# Substitutions in a minibinder against an NAD(P)-binding domain-containing protein

Our target is an NAD(P)-binding domain-containing protein from the Terrabacteria group.

Here is the target sequence: MTKVTIIGATGSLGRATTKILLNETEVELTLFSRSANRLPDSARTIKIAASVFDKAALEQALIGSDLVFVALSGDLPRMVTAIVNAMQATQTKRIIFISSYGIYGELPGQNGQVARILKPYRQAADILENSGLDITILRPGWLDNSSDRSYDLIPKGDIIYANNISRLAIADFIKEVALEPSKFVNTNFGIIRD

And here is our starting minibinder: DKADLADLMEDALDALALVNSRFLTKGIKVESMTTSTTPDVAELRMRVRAPSGARYRAVLRLDKDGHLTLIITDEDGNKRTFDNLGVY

Here is the predicted structure of the unmutated complex.
């Protein structure tokens, strides 16, 4: 049985992904966040209410996981370092991390400038790319609640001309990888729709 | 704290780069901008014009928790909301 760990499970992307995975797959979920106990109970979920800085709880959440999905805000370089260390300690390798479009100056009009608020998302992506894990980095544009689940994937190095992406489209990407975890290993994509 | 308010507005102005890229790709022109800040929220309020000539209001909002929101209001008062970063 496929096991997926969601770090940031109470955030909007974590909640959207949980809904899609429970409704459209047979995966088992570990829901990890500081406030995870507020999430509904389900026969296919385990909730772990803890900080990523709680090493024992994080390792408990990662043991036996086939895919780790991370959607967080905060001190991302420190958080991602803790996650990488825990994944190495538990021999858990497959991770999808939500960064942001614009972290490489790849949007029209950036003129070589990367906004200060994007820098933790760039630093976290760099840590993951140097970790030796089986990574996917997603760089979404602006999130909406559209029912349109379509998306385009834009490789690292390419300019991103579109701006919108639904939470459901991101959840659909996570579903595809949950059903086939070898897909998109060692990739870094902008994810948007036009 | 006054330093915290200045930092929040500076971060909101910095985040305007993400909105400017969005506007550039759609051919949207910013006609005016005003700013406001409270201890919890910085807002950049813009009047913008689409290539069709239609006018919109755009509000870029950054709160102290790092939630970044763009609210676009059309001439009929209909709103579309887009989120980024801290709302993950």
């Amino acid at each position: 049985m496929t096991k997926v760990t969601i770090i940031g499970a109470t955030g909007s992307l974590g909640r959207a992904t949980t809904k899609i995975l429970l409704n459209e797959t047979e995966v088992e979920l570990t829901l990890f966040s500081r406030s995870a106990n507020r999430l509904p109970d389900s026969a296919r979920t385990i909730k772990i209410a803890a900080s990523v800085f709680d090493k024992a709880a994080l390792e408990q959440a990662l043991i036996g996981s086939d895919l780790v999905f991370v959607a967080l805000s905060g001190d991302l370089p420190r958080m991602v370092t803790a996650i990488v260390n825990a994944m190495q300690a538990t021999q858990t390798k497959r991770i999808i991390f939500i960064s942001s479009y614009g972290i490489y100056g790849e949007l029209p009009g950036q003129n070589g400038q990367v906004a200060r608020i994007l820098k933790p998302y760039r630093q976290a992506a760099d840590i993951l790319e140097n970790s030796g894990l089986d990574i996917t980095i997603l760089r979404p544009g602006w999130l909406d609640n559209s029912s349109d689940r379509s998306y385009d994937l834009i490789p690292k190095g390419d300019i991103i001309y579109a701006n919108n992406i639904s939470r459901l489209a991101i959840a659909d990407f996570i579903k595809e990888v949950a059903l086939e975890p070898s897909k998109f290993v060692n990739t870094n994509f902008g994810i948007i729709r036009d | 704290d006054k330093a915290d308010l200045a930092d929040l507005m500076e971060d909101a102005l910095d985040a305007l780069a993400l909105v400017n890229s969005r506007f550039l790709t759609k051919g949207i022109k910013v006609e005016s901008m005003t700013t406001s800040t409270t201890p919890d929220v910085a807002e950049l309020r813009m009047r913008v014009r689409a290539p069709s000539g239609a006018r919109y209001r755009a509000v870029l909002r950054l709160d102290k928790d790092g939630h970044l929101t763009l609210i676009i209001t059309d001439e009929d008062g209909n709103k579309r909301t887009f989120d980024n970063l801290g709302v993950y």

None of these binders has been made or tested, so every structure and outcome is computed rather than measured.

## Asp83 to Leu and Leu85 to Val

We begin with two substitutions in the binder's fifth strand, Asp83 to Leu and Leu85 to Val. Their predicted effect is that binding gets much weaker.

Asp83 makes a backbone hydrogen bond with the target's Leu143 and a salt bridge with its Arg167. Leucine keeps the hydrogen bond but has no charge for the bridge. At binder position 85, the shorter valine still touches target Leu118 and Tyr121 but loses Ile117. We cannot divide the blame from this pair alone, and the starting design remains the parent sequence, the best design so far.

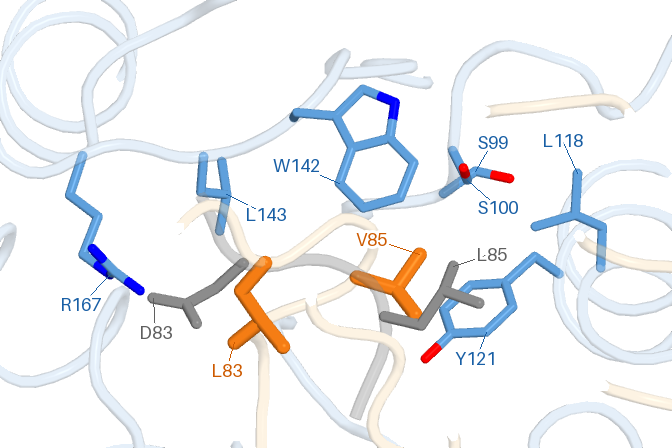
Asp83 to Leu and Leu85 to Val, with old side chains in gray, new ones in orange, and target residues including Leu118, Tyr121, Leu143 and Arg167 in blue. Dashes in these pictures mark polar contacts in a single prediction; the text goes by what most predictions agree on, which may be fewer bonds.

## Leu68 to Tyr and Asp83 to His

Now take Leu68 to Tyr, in the binder's fourth strand, together with Asp83 to His. Predicted binding by this variant trails far behind that of the parent sequence.

Leu68 normally rests against the target's Trp142, while Asp83 pairs with its Arg167. Tyrosine may crowd the tryptophan, and a mostly neutral histidine would be a poor replacement for an acid. These are guesses, because the variant cannot be placed reliably on the target. We keep neither substitution.

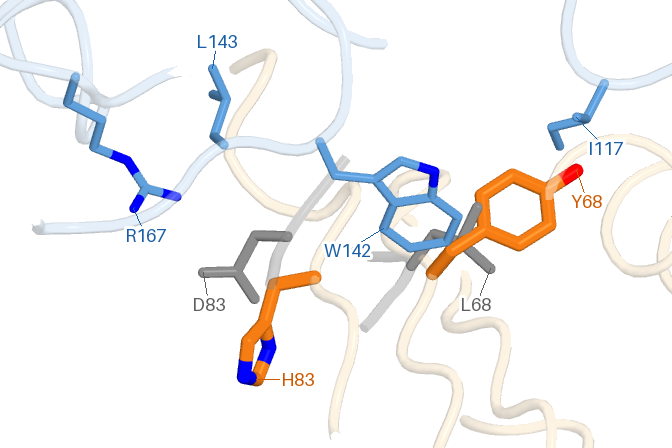
Leu68 to Tyr and Asp83 to His, with target Ile117, Trp142, Leu143 and Arg167.

## Asp11 to Val

Moving to the binder's first helix, we have Asp11 to Val. In modelled affinity, this is a steep decline from the parent sequence.

Asp11 forms a salt bridge with the target's Arg116, which valine cannot do. Valine is also a relatively poor helix former. Either could matter, but without a trustworthy structure of this complex we cannot say what the new side chain does. Asp11 stays.

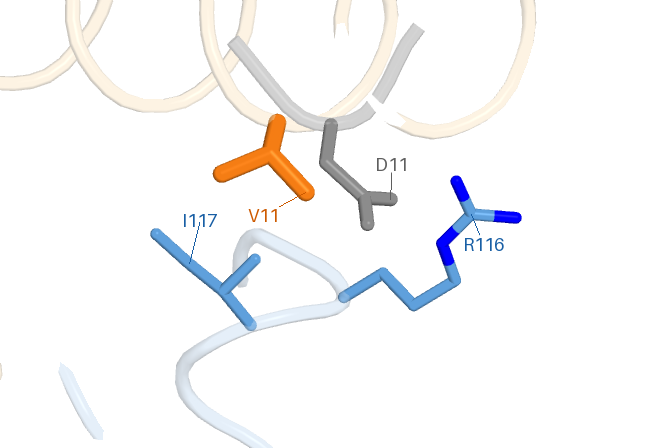
Asp11 to Val, with the variant laid onto the earlier design's pose beside target Arg116 and Ile117.

## Asp83 to Leu

Here is Asp83 to Leu by itself. Given this substitution, predicted binding to the target drops.

Again the backbone bond to target Leu143 survives and the salt bridge to Arg167 goes. There are shifts elsewhere too: the binder's Leu18 loses target Tyr101 and Trp142, and its Val87 trades a backbone hydrogen bond with target Ser12 for contact with Leu13. The simplest inference is that the charge at position 83 matters. We leave the parent sequence as it is.

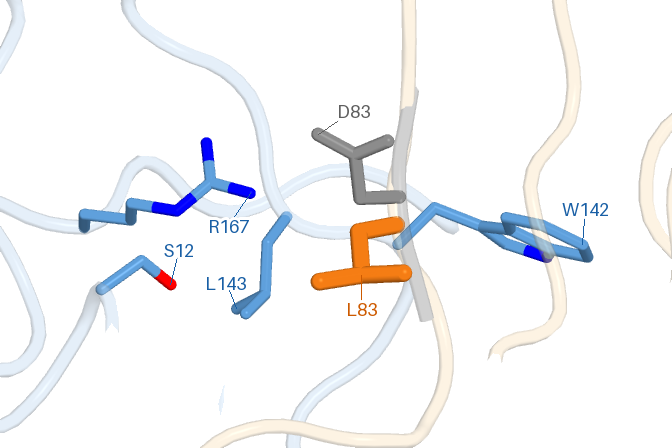
Asp83 to Leu, with target Ser12, Trp142, Leu143 and Arg167.

## Asp83 to Tyr

At the same binder position, consider Asp83 to Tyr. The expected effect is much weaker binding.

Tyrosine preserves the backbone bond to target Leu143 and lies against Arg167, but it cannot form the salt bridge. Farther away, binder Glu10 loses its own bridge to target Arg116. Simply touching Arg167 seems to be no substitute for complementing its charge, and we keep the aspartate.

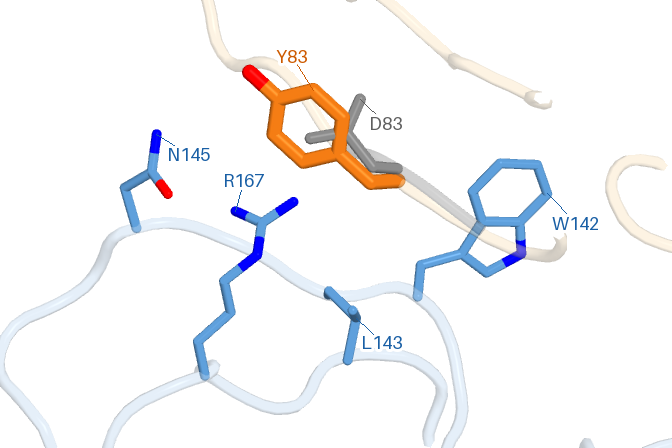
Asp83 to Tyr, with target Trp142, Leu143, Asn145 and Arg167.

## Leu85 to Val

Now we look at Leu85 to Val alone. Computed binding by this variant surpasses that of the parent sequence.

Valine touches the same target residues that leucine does: Ile117, Leu118 and Tyr121. Next door, the backbone of binder Gly86 gains a hydrogen bond to Tyr121. A compact, beta-branched residue suits a strand, and may let this segment settle more comfortably. Binder Leu18 loses target Tyr101 and Trp142 here too, so that loss need not be damaging.

Notice that valine helps alongside Asp83, although its combination with Leu83 fares very badly. The effects apparently do not simply add. Val85 becomes part of the parent sequence.

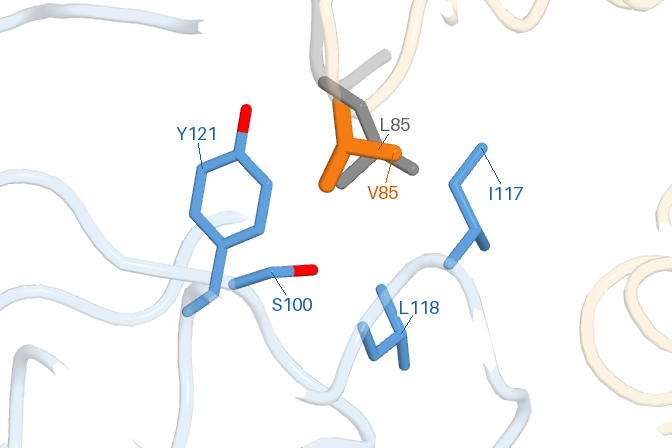
Leu85 to Val, with target Ser100, Ile117, Leu118 and Tyr121.

## Arg22 to Tyr

Back on the binder's first helix, the substitution is Arg22 to Tyr. Predicted affinity shows no real departure from the parent sequence.

Arginine leans on target Asn163 and hydrogen bonds to Asn164. Tyrosine does both, and also reaches Trp142. The positive charge therefore looks dispensable, while the added aromatic contact brings no evident gain. We stay with Arg22.

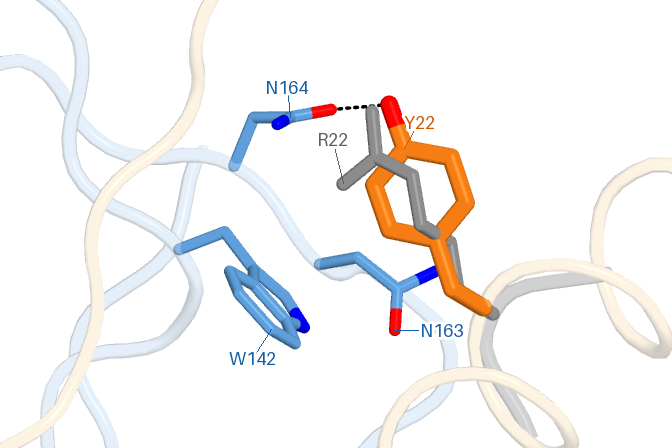
Arg22 to Tyr, with target Trp142, Asn163 and Asn164.

## Asp83 to Leu and Tyr88 to Phe

This variant combines Asp83 to Leu with Tyr88 to Phe, at the binder's C terminus. With these substitutions, modelled binding falls sharply.

Like tyrosine, phenylalanine makes backbone hydrogen bonds with target Ser12 and Leu13 and nestles among Leu13, Ile98, Tyr121 and Leu143. It adds contact with target Pro140 but, lacking the hydroxyl, loses the hydrogen bond to the backbone of Ser99. Leu83 once more gives up the bridge to target Arg167. Since Leu83 with Val85 already does very poorly, we cannot pin this result on phenylalanine. Both substitutions are set aside.

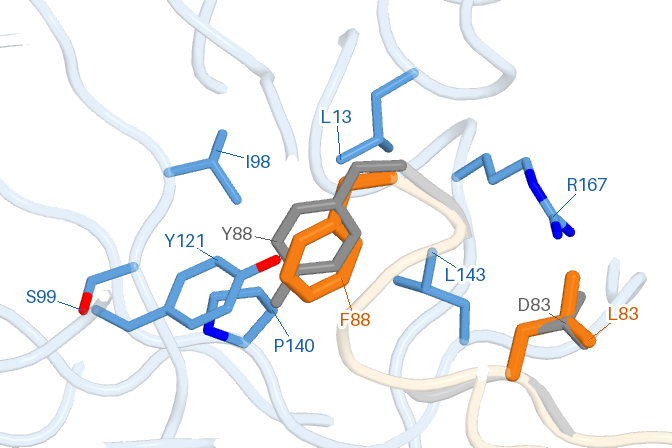
Asp83 to Leu and Tyr88 to Phe, with target residues including Leu13, Ser99, Pro140, Leu143 and Arg167.

## Thr81 to Tyr

Next comes Thr81 to Tyr, in the binder's fifth strand. The predicted effect is that binding gets neither stronger nor weaker.

Threonine only grazes the target's Leu143 and Asp144, and the much larger tyrosine does no more. This position seems to lie at the margin of the interface, where a ring finds little to do. Thr81 remains.

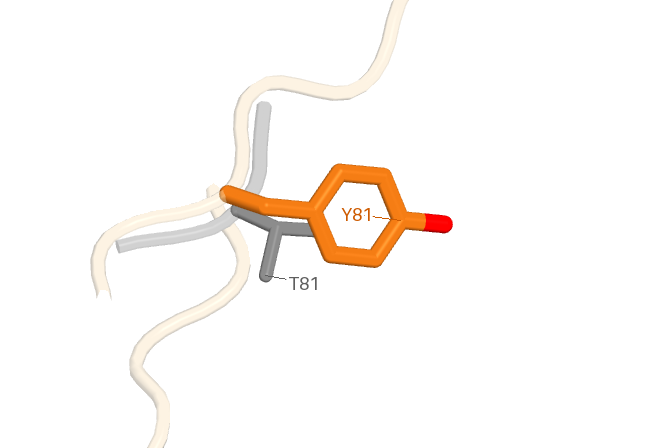
Thr81 to Tyr, with no target residue near enough to be drawn.

## Leu24 to Ile

In the binder's first helix, we turn to Leu24 to Ile. Expected binding by this variant resembles that of the parent sequence.

Both side chains sit against Pro108, in a target loop. They are equally large and similarly hydrophobic, and the proline appears indifferent to where they branch. We carry on with leucine.

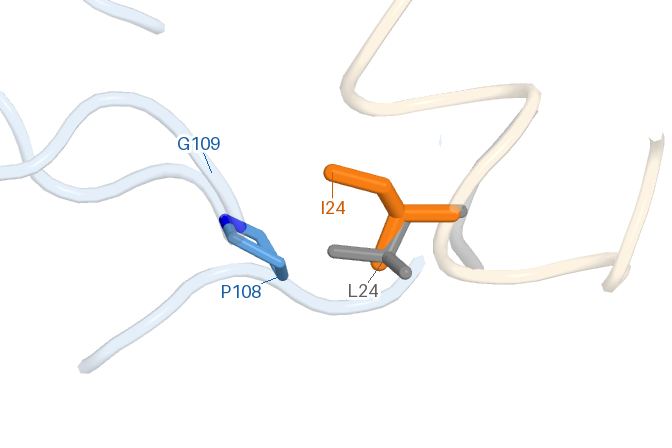
Leu24 to Ile, with target Pro108 and Gly109.

## Asp14 to Leu

Earlier in that helix, we have Asp14 to Leu. Its computed affinity marks a large decline from the parent sequence.

Asp14 lies against target Ala115 and Arg116 and hydrogen bonds to the backbone of Arg116, at the start of a target helix. Such helix ends expose amide groups that suit a carboxylate. Leucine retains only the Ala115 contact, and elsewhere binder Phe82 and Val85 lose target Asn164 and Leu118, respectively. Plausibly the aspartate helps position the whole binder, and we retain it.

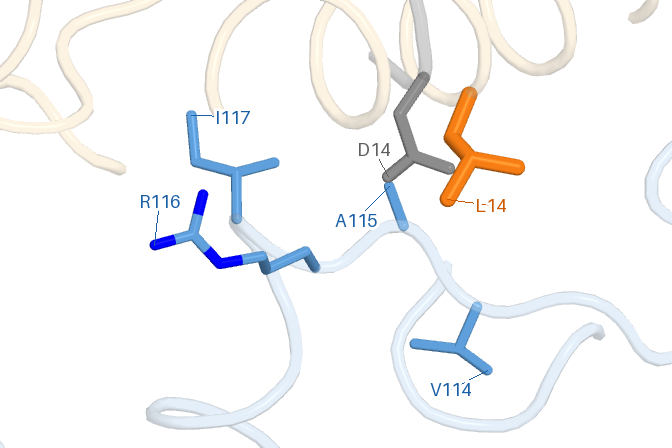
Asp14 to Leu, with target Val114, Ala115, Arg116 and Ile117.

## Asn84 to Glu and Tyr88 to Ser

Now we pair Asn84 to Glu, in the binder's fifth strand, with Tyr88 to Ser in its tail. Given both, predicted binding stays about level.

Serine gives up the ring's hydrophobic contacts and the hydrogen bonds to target Leu13 and Ser99. It keeps the backbone bond with target Ser12 and adds a hydrogen bond to the backbone of Ala71. Meanwhile Glu84 preserves asparagine's contact with target Trp142, reaches Tyr101 and hydrogen bonds to Ser100. Gains at one position may offset losses at the other, or the ring may matter less than it appears to. Neither substitution is carried forward.

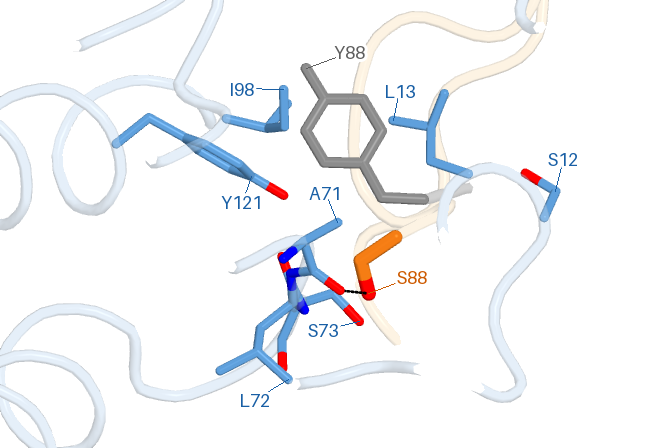
Tyr88 to Ser, with target residues including Ser12, Leu13, Ala71, Ile98 and Tyr121.

## Asp14 to Trp and Phe82 to Lys

This variant has Asp14 to Trp in the binder's first helix and Phe82 to Lys in its fifth strand. The modelled effect is that binding gets far weaker.

No dependable arrangement of the complex emerges, so we can reason only from what is removed. Tryptophan cannot reproduce aspartate's hydrogen bond to the backbone of target Arg116. Lysine replaces a ring that rests on target Trp142, Asp144 and Asn164. Either change could be costly, and we keep neither.

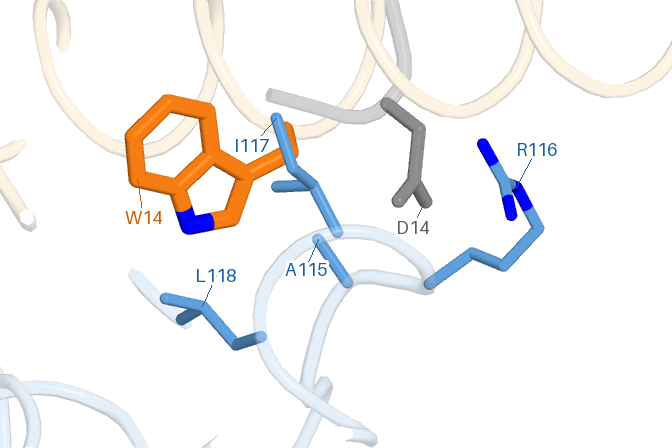
Asp14 to Trp, with target Ala115, Arg116, Ile117 and Leu118.

## Asp4 to Ser and Val87 to Asn

At opposite ends of the binder chain, we have Asp4 to Ser and Val87 to Asn. Predicted binding by this variant exceeds that of the parent sequence.

Position 4, in the first helix, has no lasting contact with the target before or after. Position 87, in the tail, hydrogen bonds through its backbone to target Ser12 and Arg167 with either side chain. Binder Asp83 does gain close contact with Arg167, but the contacts do not really explain the improvement, and neither substitution can claim it alone. Both enter the parent sequence.

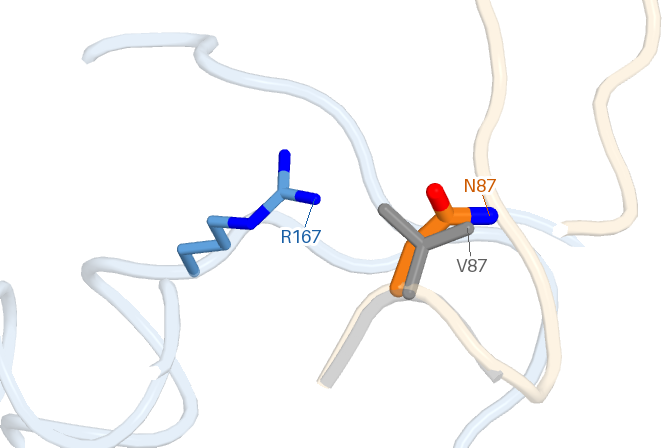
Val87 to Asn, with target Arg167.

## Leu24 to Met

We return to the binder's first helix for Leu24 to Met. In expected affinity, there is no clear change from the parent sequence.

The longer, more flexible methionine keeps leucine's contact with target Pro108 and extends to Gly109. As with isoleucine, one medium-sized hydrophobic side chain seems about as good as another here. Leu24 stays.

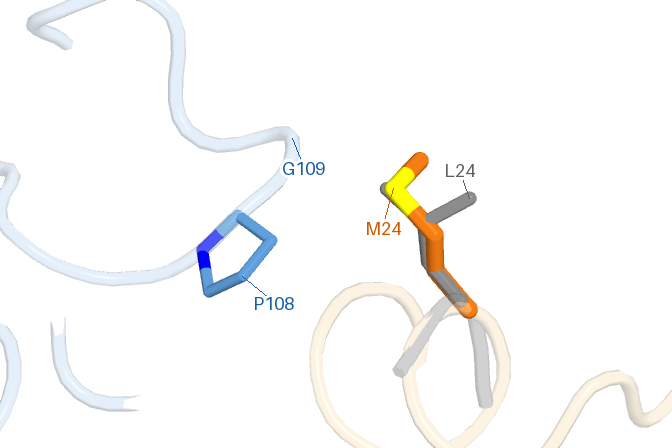
Leu24 to Met, with target Pro108 and Gly109.

## The design with Asp4 to Ser, Leu85 to Val and Val87 to Asn

Our best design overall carries these three substitutions, and its predicted binding is far better than that of the starting design.

Here is its sequence: DKASLADLMEDALDALALVNSRFLTKGIKVESMTTSTTPDVAELRMRVRAPSGARYRAVLRLDKDGHLTLIITDEDGNKRTFDNVGNY

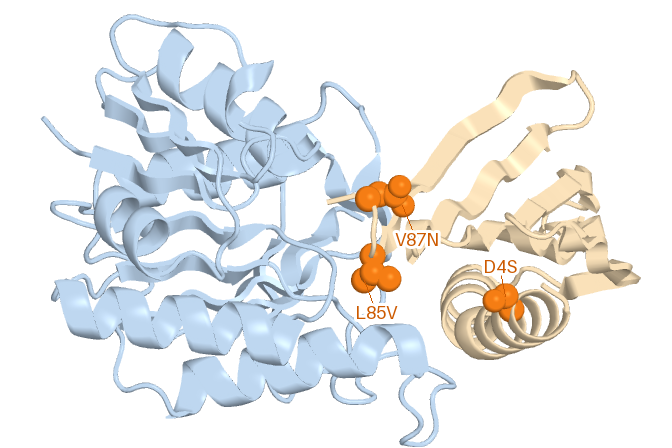
The whole final complex, with the target in pale blue, the binder in pale orange, and the changed side chains Ser4, Val85 and Asn87 as orange spheres.

So what does this target want? The predictions favor acidic binder residues at its arginines: Asp83 facing Arg167, Glu10 and Asp11 facing Arg116, and Asp14 meeting the Arg116 backbone. With Asp83 in place, they prefer valine to leucine at position 85, against target Ile117, Leu118 and Tyr121. They also favor the small polar Ser4 and Asn87, taken together.

The favored design surrounds target Trp142 with the hydrophobic Val19, Leu68, Leu70 and Phe82, though no variant isolates their contributions. Its fifth strand and tail attach through backbone hydrogen bonds, with Tyr88 in a largely hydrophobic pocket. There is some latitude at binder positions 22, 24 and 81, and at 84 and 88 as a pair. What the predictions most clearly discourage is trading the aspartates at 11, 14 or 83 for hydrophobic or aromatic side chains.